# Reading a minibinder interface on a bacterial GIY-YIG protein

The starting design is a 71-residue minibinder that lays its first two helices and a loop against a mostly helical patch of its target, a bacterial GIY-YIG domain-containing protein.

Target sequence: MLMAFYVYIMANRRNGTLYIGSTDDLARRVFEHQSQVRGFTAKYGCTMLVWFERHETRESALIRERRLKEWLRSWKLMLIEESNPDWRDLGSDFLG

Starting design: MRTKKQKDLAKDFILLVKSAVERYREGEKKGDPNWGRRFLNFAKRSYEEVKKHPEVGFTKEELKEIDEILA

Computed backbone of the complex, before any changes:
């Protein structure tokens, strides 16, 4: 059975505040962000999953997450626009 | 002397720009030029931002490479 790891971006709205993370259980992590009463995503309302990327190893996902956190904001926006130009909440498609 | 972080950022951005040009070409092939042009315009705006932030550490050679990709 193949383990999957994910790097992902949450947002509060189109061109809004972004949160970057990584996880081995994307559905659970998105639900946690939507349910949190404290922390970054609760403070800014970053409840929409707008981008994610599958990785075969935890190390690859962690490296990618670290690199994305160092990017300029416009570069992160380019990633989102490339796969999700309408800024749809991807969580409803995969978690539903 | 450039840090590993600065080298990695330049490599990452060059790949993003190449991807944007590829998406532009795909949009033209699909008959959806507005979709493809959006990516190209986004990459050009992002590149203007990079040029305003010399502390990110792009070399003249890297900037020339990006100019050529976007030409």
């Amino acid at each position: 059975m193949l383990m999957a790891f994910y790097v992902y971006i949450m947002a509060n709205r189109r061109n809004g505040t972004l949160y970057i993370g990584s996880t081995d259980d994307l559905a659970r992590r998105v639900f946690e962000h939507q349910s949190q009463v404290r922390g970054f995503t609760a403070k800014y309302g970053c409840t929409m999953l707008v981008w994610f990327e599958r990785h075969e190893t935890r190390e690859s996902a962690l490296i990618r997450e670290r690199r994305l956190k160092e990017w300029l904001r416009s570069w992160k926006l380019m990633l989102i626009e490339e796969s999700n130009p309408d800024w749809r909440d991807l969580g409803s498609d995969f978690l539903g | 002397m450039r840090t590993k972080k600065q080298k990695d950022l330049a490599k990452d951005f060059i790949l993003l720009v190449k991807s944007a040009v590829e998406r532009y070409r795909e949009g033209e092939k699909k008959g959806d030029p507005n979709w493809g042009r959006r990516f190209l315009n986004f990459a050009k705006r992002s590149y203007e931002e990079v040029k305003k932030h010399p502390e990110v550490g792009f070399t003249k050679e890297e900037l020339k490479e990006i100019d050529e990709i976007l030409a």

The binder's L9, F13, L16, V50 and F58 gather around the target's W75, while its F42 and A43 meet the target's M78. On one flank, the binder's K5 and D12 pair with the target's E70 and R67. On the other, its R23 and R38 pair with the target's E82 and E81.

Every structure and binding effect described here is computed, and none has been measured. Replacements always refer to the binder, and each design is built from, and compared with, the best design so far.

## 1. F13W

F13, in helix 1, rests against the target's W75. Does F13W push the predicted affinity up or down?

Down, and a long way. W13 still touches the target's W75, but the binder's F58 no longer does. The larger ring probably crowds a snug group of side chains.

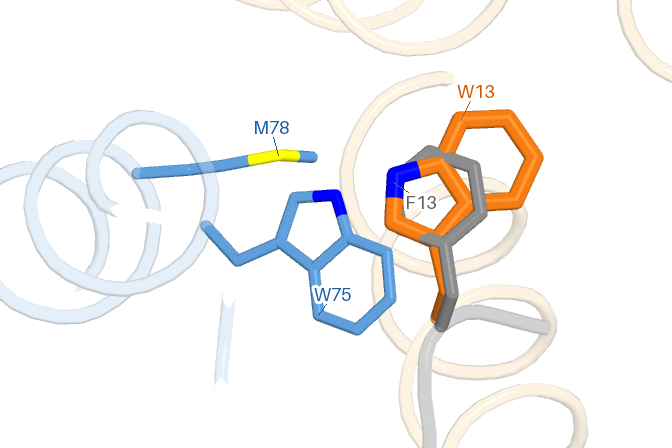
F13W beside the target's W75 and M78, with the old side chain in gray, the new one in orange and target residues in blue. Throughout, dashed lines are the polar contacts of just the one model drawn; the discussion ignores those that don't recur across predictions.

## 2. S46V

S46, in helix 2, only grazes the target's S74, W75 and M78. Would the S46V variant bind less well than the best design so far?

No, it is predicted to bind about as well. Valine settles against the target's S74 and M78, so there seems to be room for a small nonpolar group, but little reward. S46 stays.

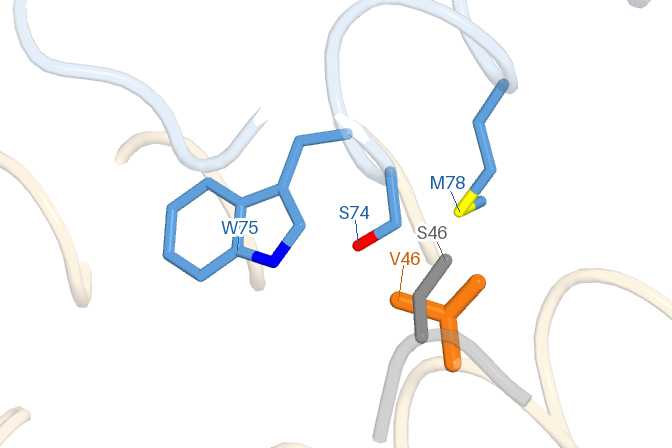
S46V with the target's S74, W75 and M78.

## 3. D12N + F39I

D12, in helix 1, forms a salt bridge with the target's R67 and both touches and hydrogen-bonds to its W71. F39, in helix 2, lies against the target's E81 and E82. Is D12N + F39I favourable for binding?

No, it is predicted to be very unfavourable, and the binder finds no reliable placement. Asparagine keeps roughly the shape of aspartate but lacks the charge for a salt bridge. That is a plausible cause, though F39I may contribute.

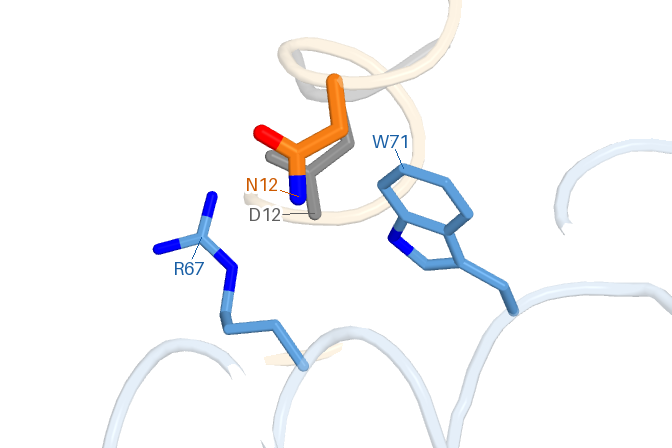
D12N, laid onto the earlier design's pose, with the target's R67 and W71.

## 4. D12I + F39E

Consider the same positions, D12 at the target's R67 and W71, and F39 at its E81 and E82. Is the effect of D12I + F39E on affinity positive, negative or null?

Strongly negative in the prediction, again without a trustworthy pose. Isoleucine's side chain offers neither charge nor hydrogen bonding, and E39 would bring an acid close to the target's glutamates. Either could be responsible.

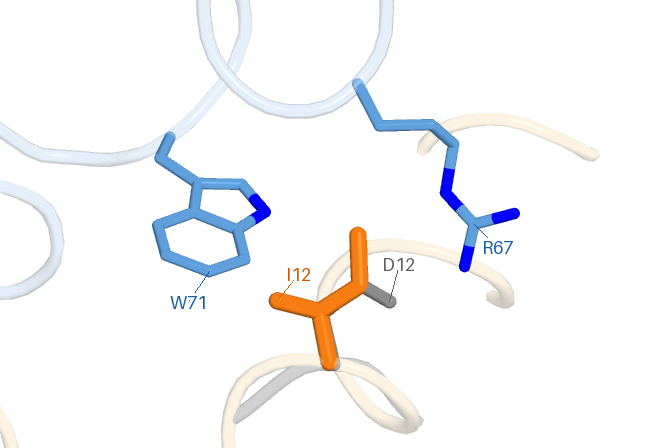
D12I, laid onto the earlier design's pose, with the target's R67 and W71.

## 5. F13H + R38H

F13 touches the target's W75, and R38, in helix 2, makes a salt bridge with its E81. Which way does F13H + R38H move affinity?

Down, by the calculation. H13 stays against the target's W75, the binder's S46 gains a hydrogen bond to that tryptophan, and H38 hydrogen-bonds to the target's E81. A more polar ring in a greasy cluster could explain the drop, as could the lost salt bridge.

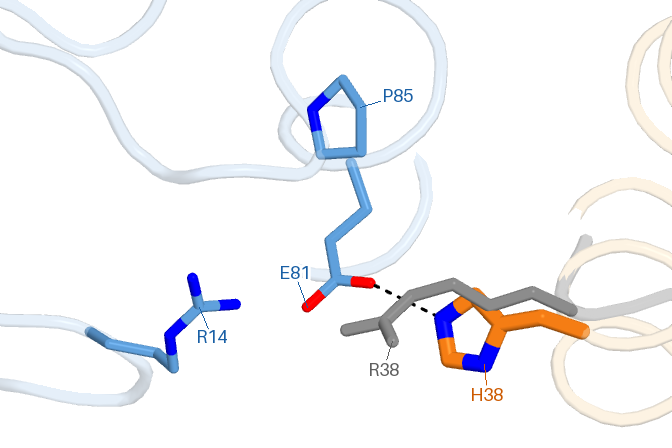
R38H with the target's R14, E81 and P85.

## 6. N34E

N34, in helix 2, has no lasting contact with the target. Would the N34E variant bind less well than the best design so far?

No, it is predicted to bind better. E34 makes no lasting contact either, so the contacts do not explain the gain. Glutamate might stabilize the helix or adjust the overall charge, but that is conjecture. N34E is carried forward.

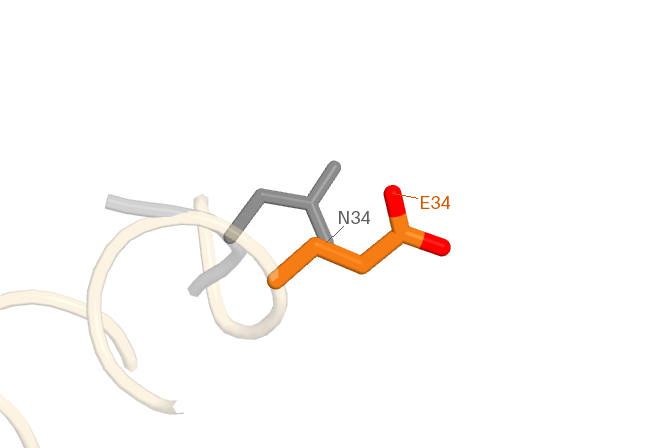
N34E, with no target residue close enough to be drawn.

## 7. L16R

L16, in helix 1, now nestles against the target's W71, W75 and L79. Could you say whether L16R favours binding?

It is computed to be unfavourable. R16 keeps touching the target's W71 and forms a salt bridge with its E82, but gives up W75 and L79. The new charge pair apparently cannot repay the loss of leucine's close hydrophobic fit.

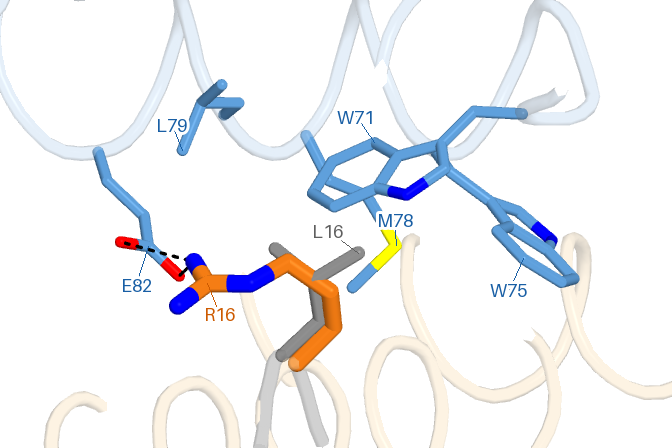
L16R among the target's W71, W75, M78, L79 and E82.

## 8. L9F + S19R

In helix 1, L9 touches the target's E70, W71 and W75, and S19 hydrogen-bonds to its E82. Is the effect of L9F + S19R positive, negative or null?

The predicted effect is heavily negative. F9 loses the target's W71, while R19 pairs with the target's E82 but also approaches its positive R64. Elsewhere, the binder's A20 and F39 reach the target's M78, while its L16 and V50 lose the target's L79 and W75, respectively. The larger side chains may shift the whole fit, and their effects cannot be separated.

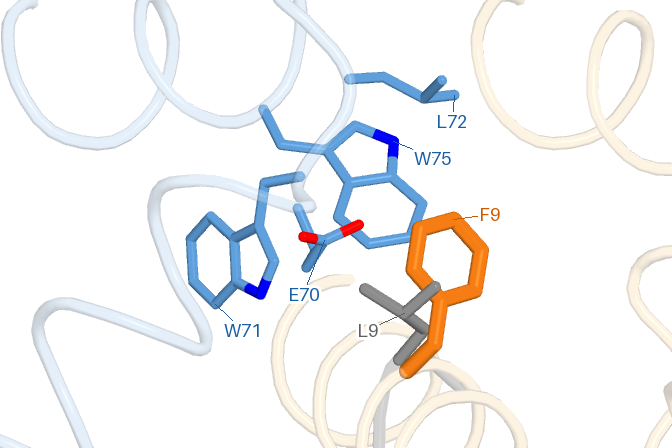
L9F with the target's E70, W71, L72 and W75.

## 9. F13M + A43M

F13 leans on the target's W75, while A43, in helix 2, just brushes its M78. Would you expect F13M + A43M to raise affinity or lower it?

The model lowers it sharply and yields no dependable pose. M13 gives up a flat, rigid ring, and M43 adds length where there may be little space. Neither can be blamed alone.

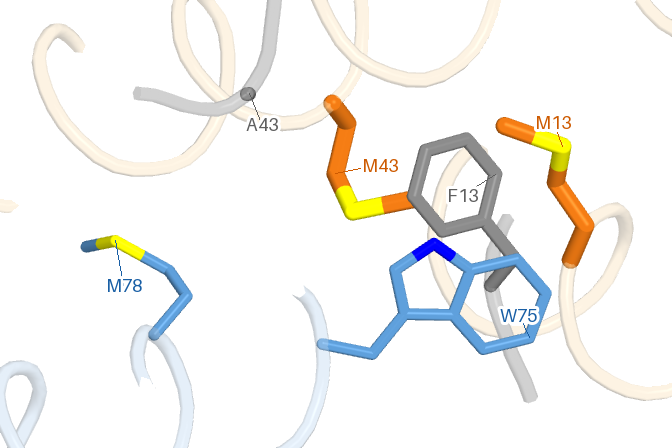
F13M + A43M with the target's W75 and M78.

## 10. L16F

Return to L16 and its contacts with the target's W71, W75 and L79. Would the L16F variant bind less well than the best design so far?

Yes, far less well by prediction, with no convincing placement. Taken with L16R, this suggests that the site needs leucine's size and shape as well as its hydrophobicity.

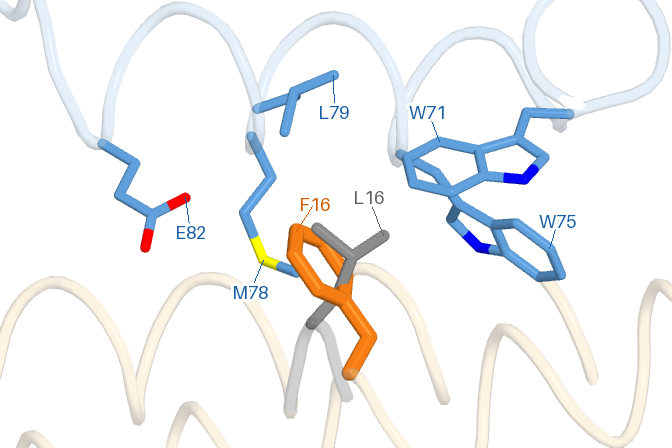
L16F among the target's W71, W75, M78, L79 and E82.

## 11. L16F + S46W

L16 sits against the target's W71, W75 and L79, and S46 now hydrogen-bonds to its S74. Is L16F + S46W a favourable change?

No, predicted binding falls steeply and the pose is uncertain. L16F does this by itself, so we learn only that W46 fails to rescue it.

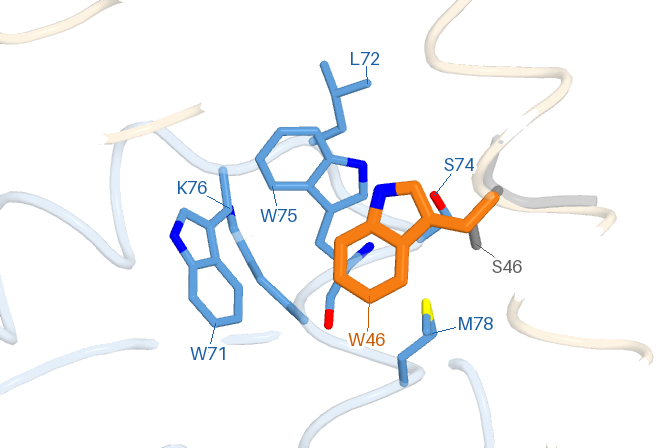
S46W, laid onto the earlier design's pose, near the target's W71, S74, W75 and M78.

## 12. K11E + R23K

In helix 1, K11 makes no persistent target contact, while R23 touches the target's E82 and hydrogen-bonds to its backbone. Is the effect of K11E + R23K positive, negative or null?

Positive, as modelled. E11 forms a salt bridge with the target's R67, although the binder's positive K4 also comes near that arginine. K23 still touches the target's E82, without the backbone bond. The added charge pair is an appealing explanation, but it is not tested alone. Both replacements are carried forward.

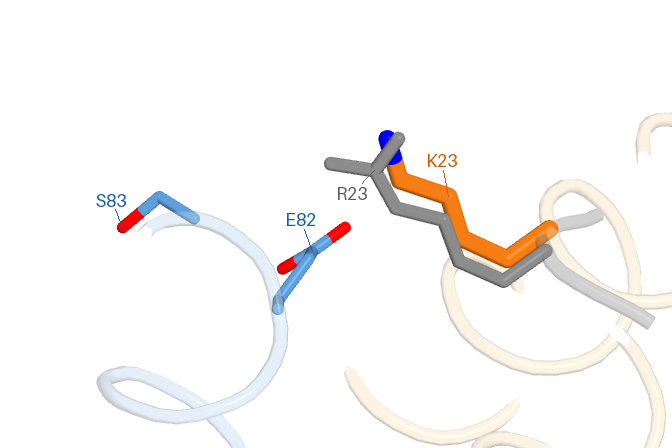
R23K with the target's E82 and S83.

## 13. D12F + F13Y

D12 engages the target's R67 and W71, and its neighbour F13 meets the target's W75. Does D12F + F13Y send affinity up or down?

Far down in the prediction, with no credible pose. F12 cannot make aspartate's polar bonds, and Y13 adds a hydroxyl to a largely nonpolar cluster. Either or both may matter.

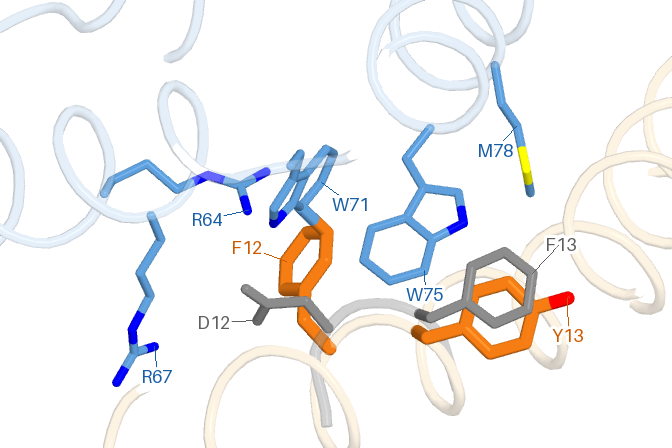
D12F + F13Y with the target's R64, R67, W71, W75 and M78.

## 14. E11R + F42T

E11 pairs with the target's R67, and F42, in helix 2, covers its L77, M78 and E81. Would E11R + F42T bind less well than the best design so far?

Yes, weaker binding is predicted. R11 has no stable target contact, T42 only skims the target's M78, and the binder's L9 loses the target's W71. The missing salt bridge and the missing aromatic surface are both likely costs.

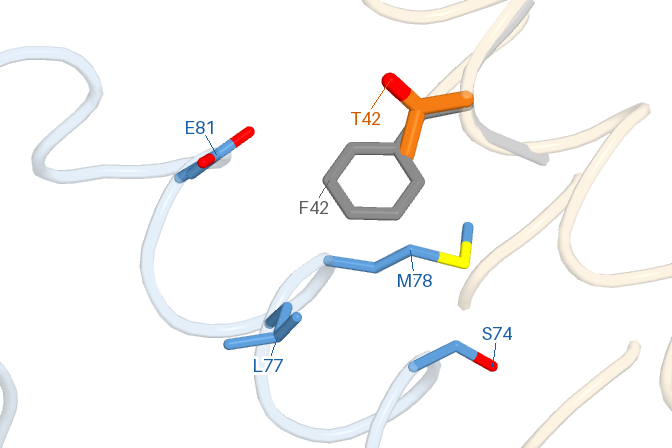
F42T with the target's S74, L77, M78 and E81.

## 15. F39N + V56L

F39 now lies against the target's E82, and V56, in the loop, against its L72. Is F39N + V56L favourable for binding?

Yes, the calculation finds it favourable. Both new residues touch only lightly, N39 at the target's E81 and E82, and L56 at its L72. However, the binder's W35 gains a hydrogen bond to the target's E82 backbone and contact with its P85, and the binder's F42 reaches the target's S74. The binder's R38 also no longer sits near the target's like-charged R14. The benefit may therefore come from neighbours settling in, and both replacements are carried forward.

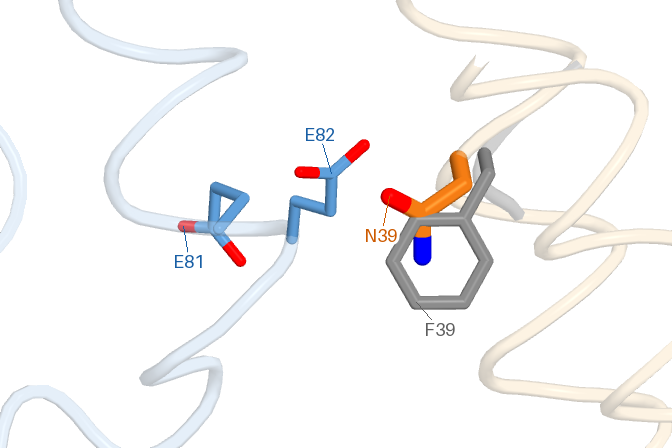
F39N with the target's E81 and E82.

## 16. E49A + F58L

E49, in helix 2, touches the target's L72 and hydrogen-bonds to its S74. F58, in the loop, touches the target's W75. Is the effect of E49A + F58L positive, negative or null?

Negative, according to the model. Neither new side chain holds a contact with the target. Both are probably too short to reach, though their shares of the loss are unknown.

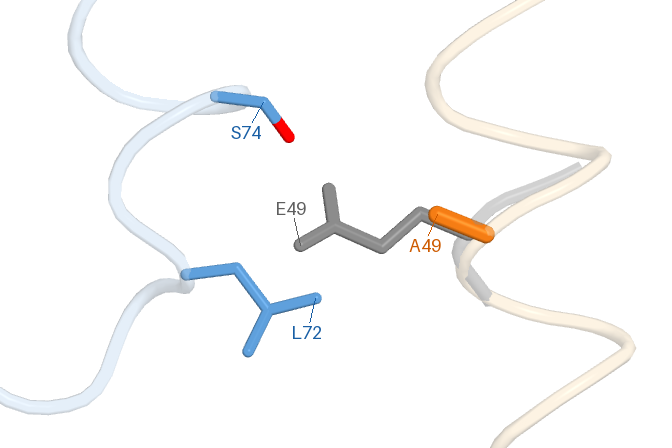
E49A with the target's L72 and S74.

## 17. D12W

D12 still ties together the target's R67 and W71. Where do you think D12W takes affinity, up or down?

Steeply down, the prediction says, and no reliable pose emerges. Here position 12 changes alone. Every substitute tried removes the negative charge, and every design carrying one fares far worse, which suggests that this small acid anchors the interface.

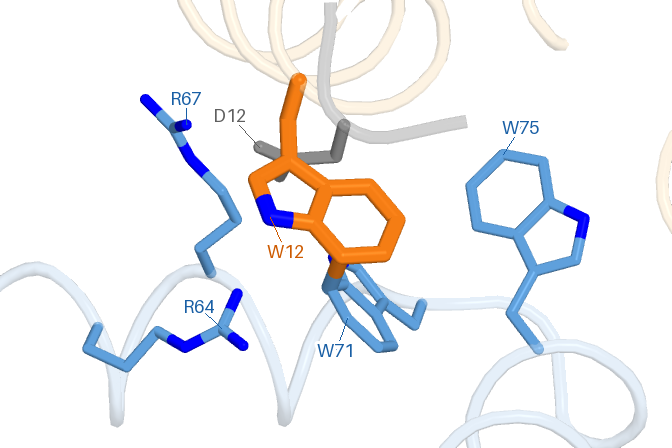
D12W with the target's R64, R67, W71 and W75.

## 18. F13L + L56Y

F13 rests on the target's W75, and L56 lightly touches its L72. Would F13L + L56Y bind less well than the best design so far?

Yes, it is predicted to bind much less well. L13 keeps contact with the target's W75, Y56 presses against its L72, and the binder's K23 gains a salt bridge with the target's E82. Meanwhile, the binder's L9 and W35 lose the target's E70 and P85, respectively. These mixed changes do not readily explain so large a drop. Phenylalanine may fit position 13 unusually well, but L56Y could also be responsible.

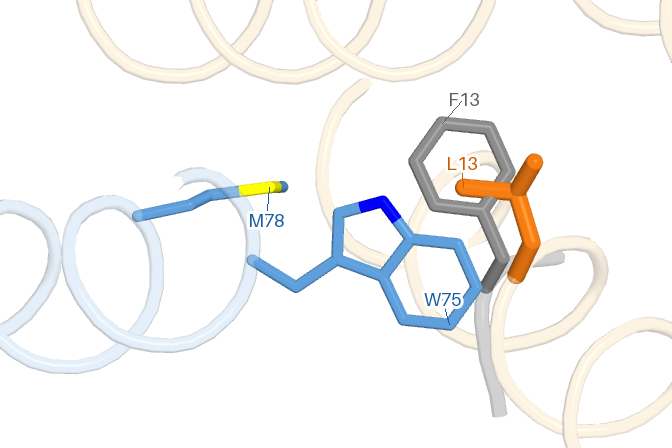
F13L with the target's W75 and M78.

## What this target wants from a binder

The best design overall is design 15, which carries K11E + R23K + N34E + F39N + V56L. It is predicted to bind far better than the start, with a confidently modelled interface.

Final design: MRTKKQKDLAEDFILLVKSAVEKYREGEKKGDPEWGRRNLNFAKRSYEEVKKHPELGFTKEELKEIDEILA

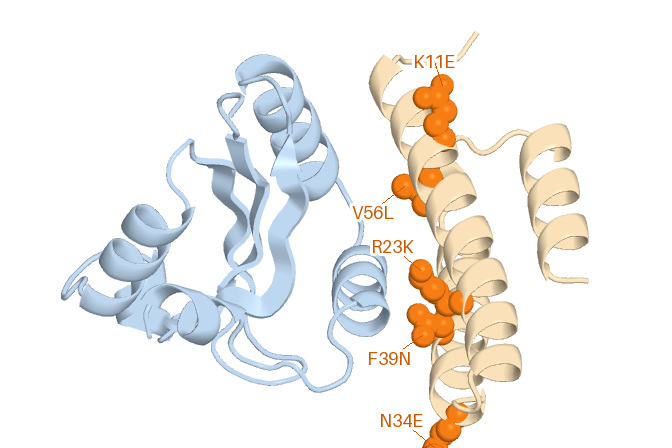
The whole final complex, with the target in pale blue, the binder in pale orange and the side chains that differ from the start as orange spheres.

The predictions favor a closely fitted hydrophobic cluster around the target's W71, W75 and M78, supplied by the binder's L9, F13, L16, F42, A43, V50 and F58. The clearest preferences are for phenylalanine at 13 and leucine at 16. Evidence for the rest comes from paired replacements or contacts alone.

Around that cluster, they favor matched polar partners. The target's R67 is met by the binder's acidic D8, E11 and especially D12, and the target's E70 by the binder's K5. The binder's S46 and E49 hydrogen-bond to the target's S74, though valine is tolerated at 46. Its S19, K23 and W35 hold the target's E82, with room for a smaller polar residue at 39. Glutamate is favored at 34 for reasons the contacts leave open.

The changes to avoid, by these predictions, are removing the acid at binder position 12, enlarging the rings or side chains at 13 and 16, and trading hydrophobic fit for a salt bridge. Designs that shorten the binder's F42, or its E49 and F58, are also disfavored.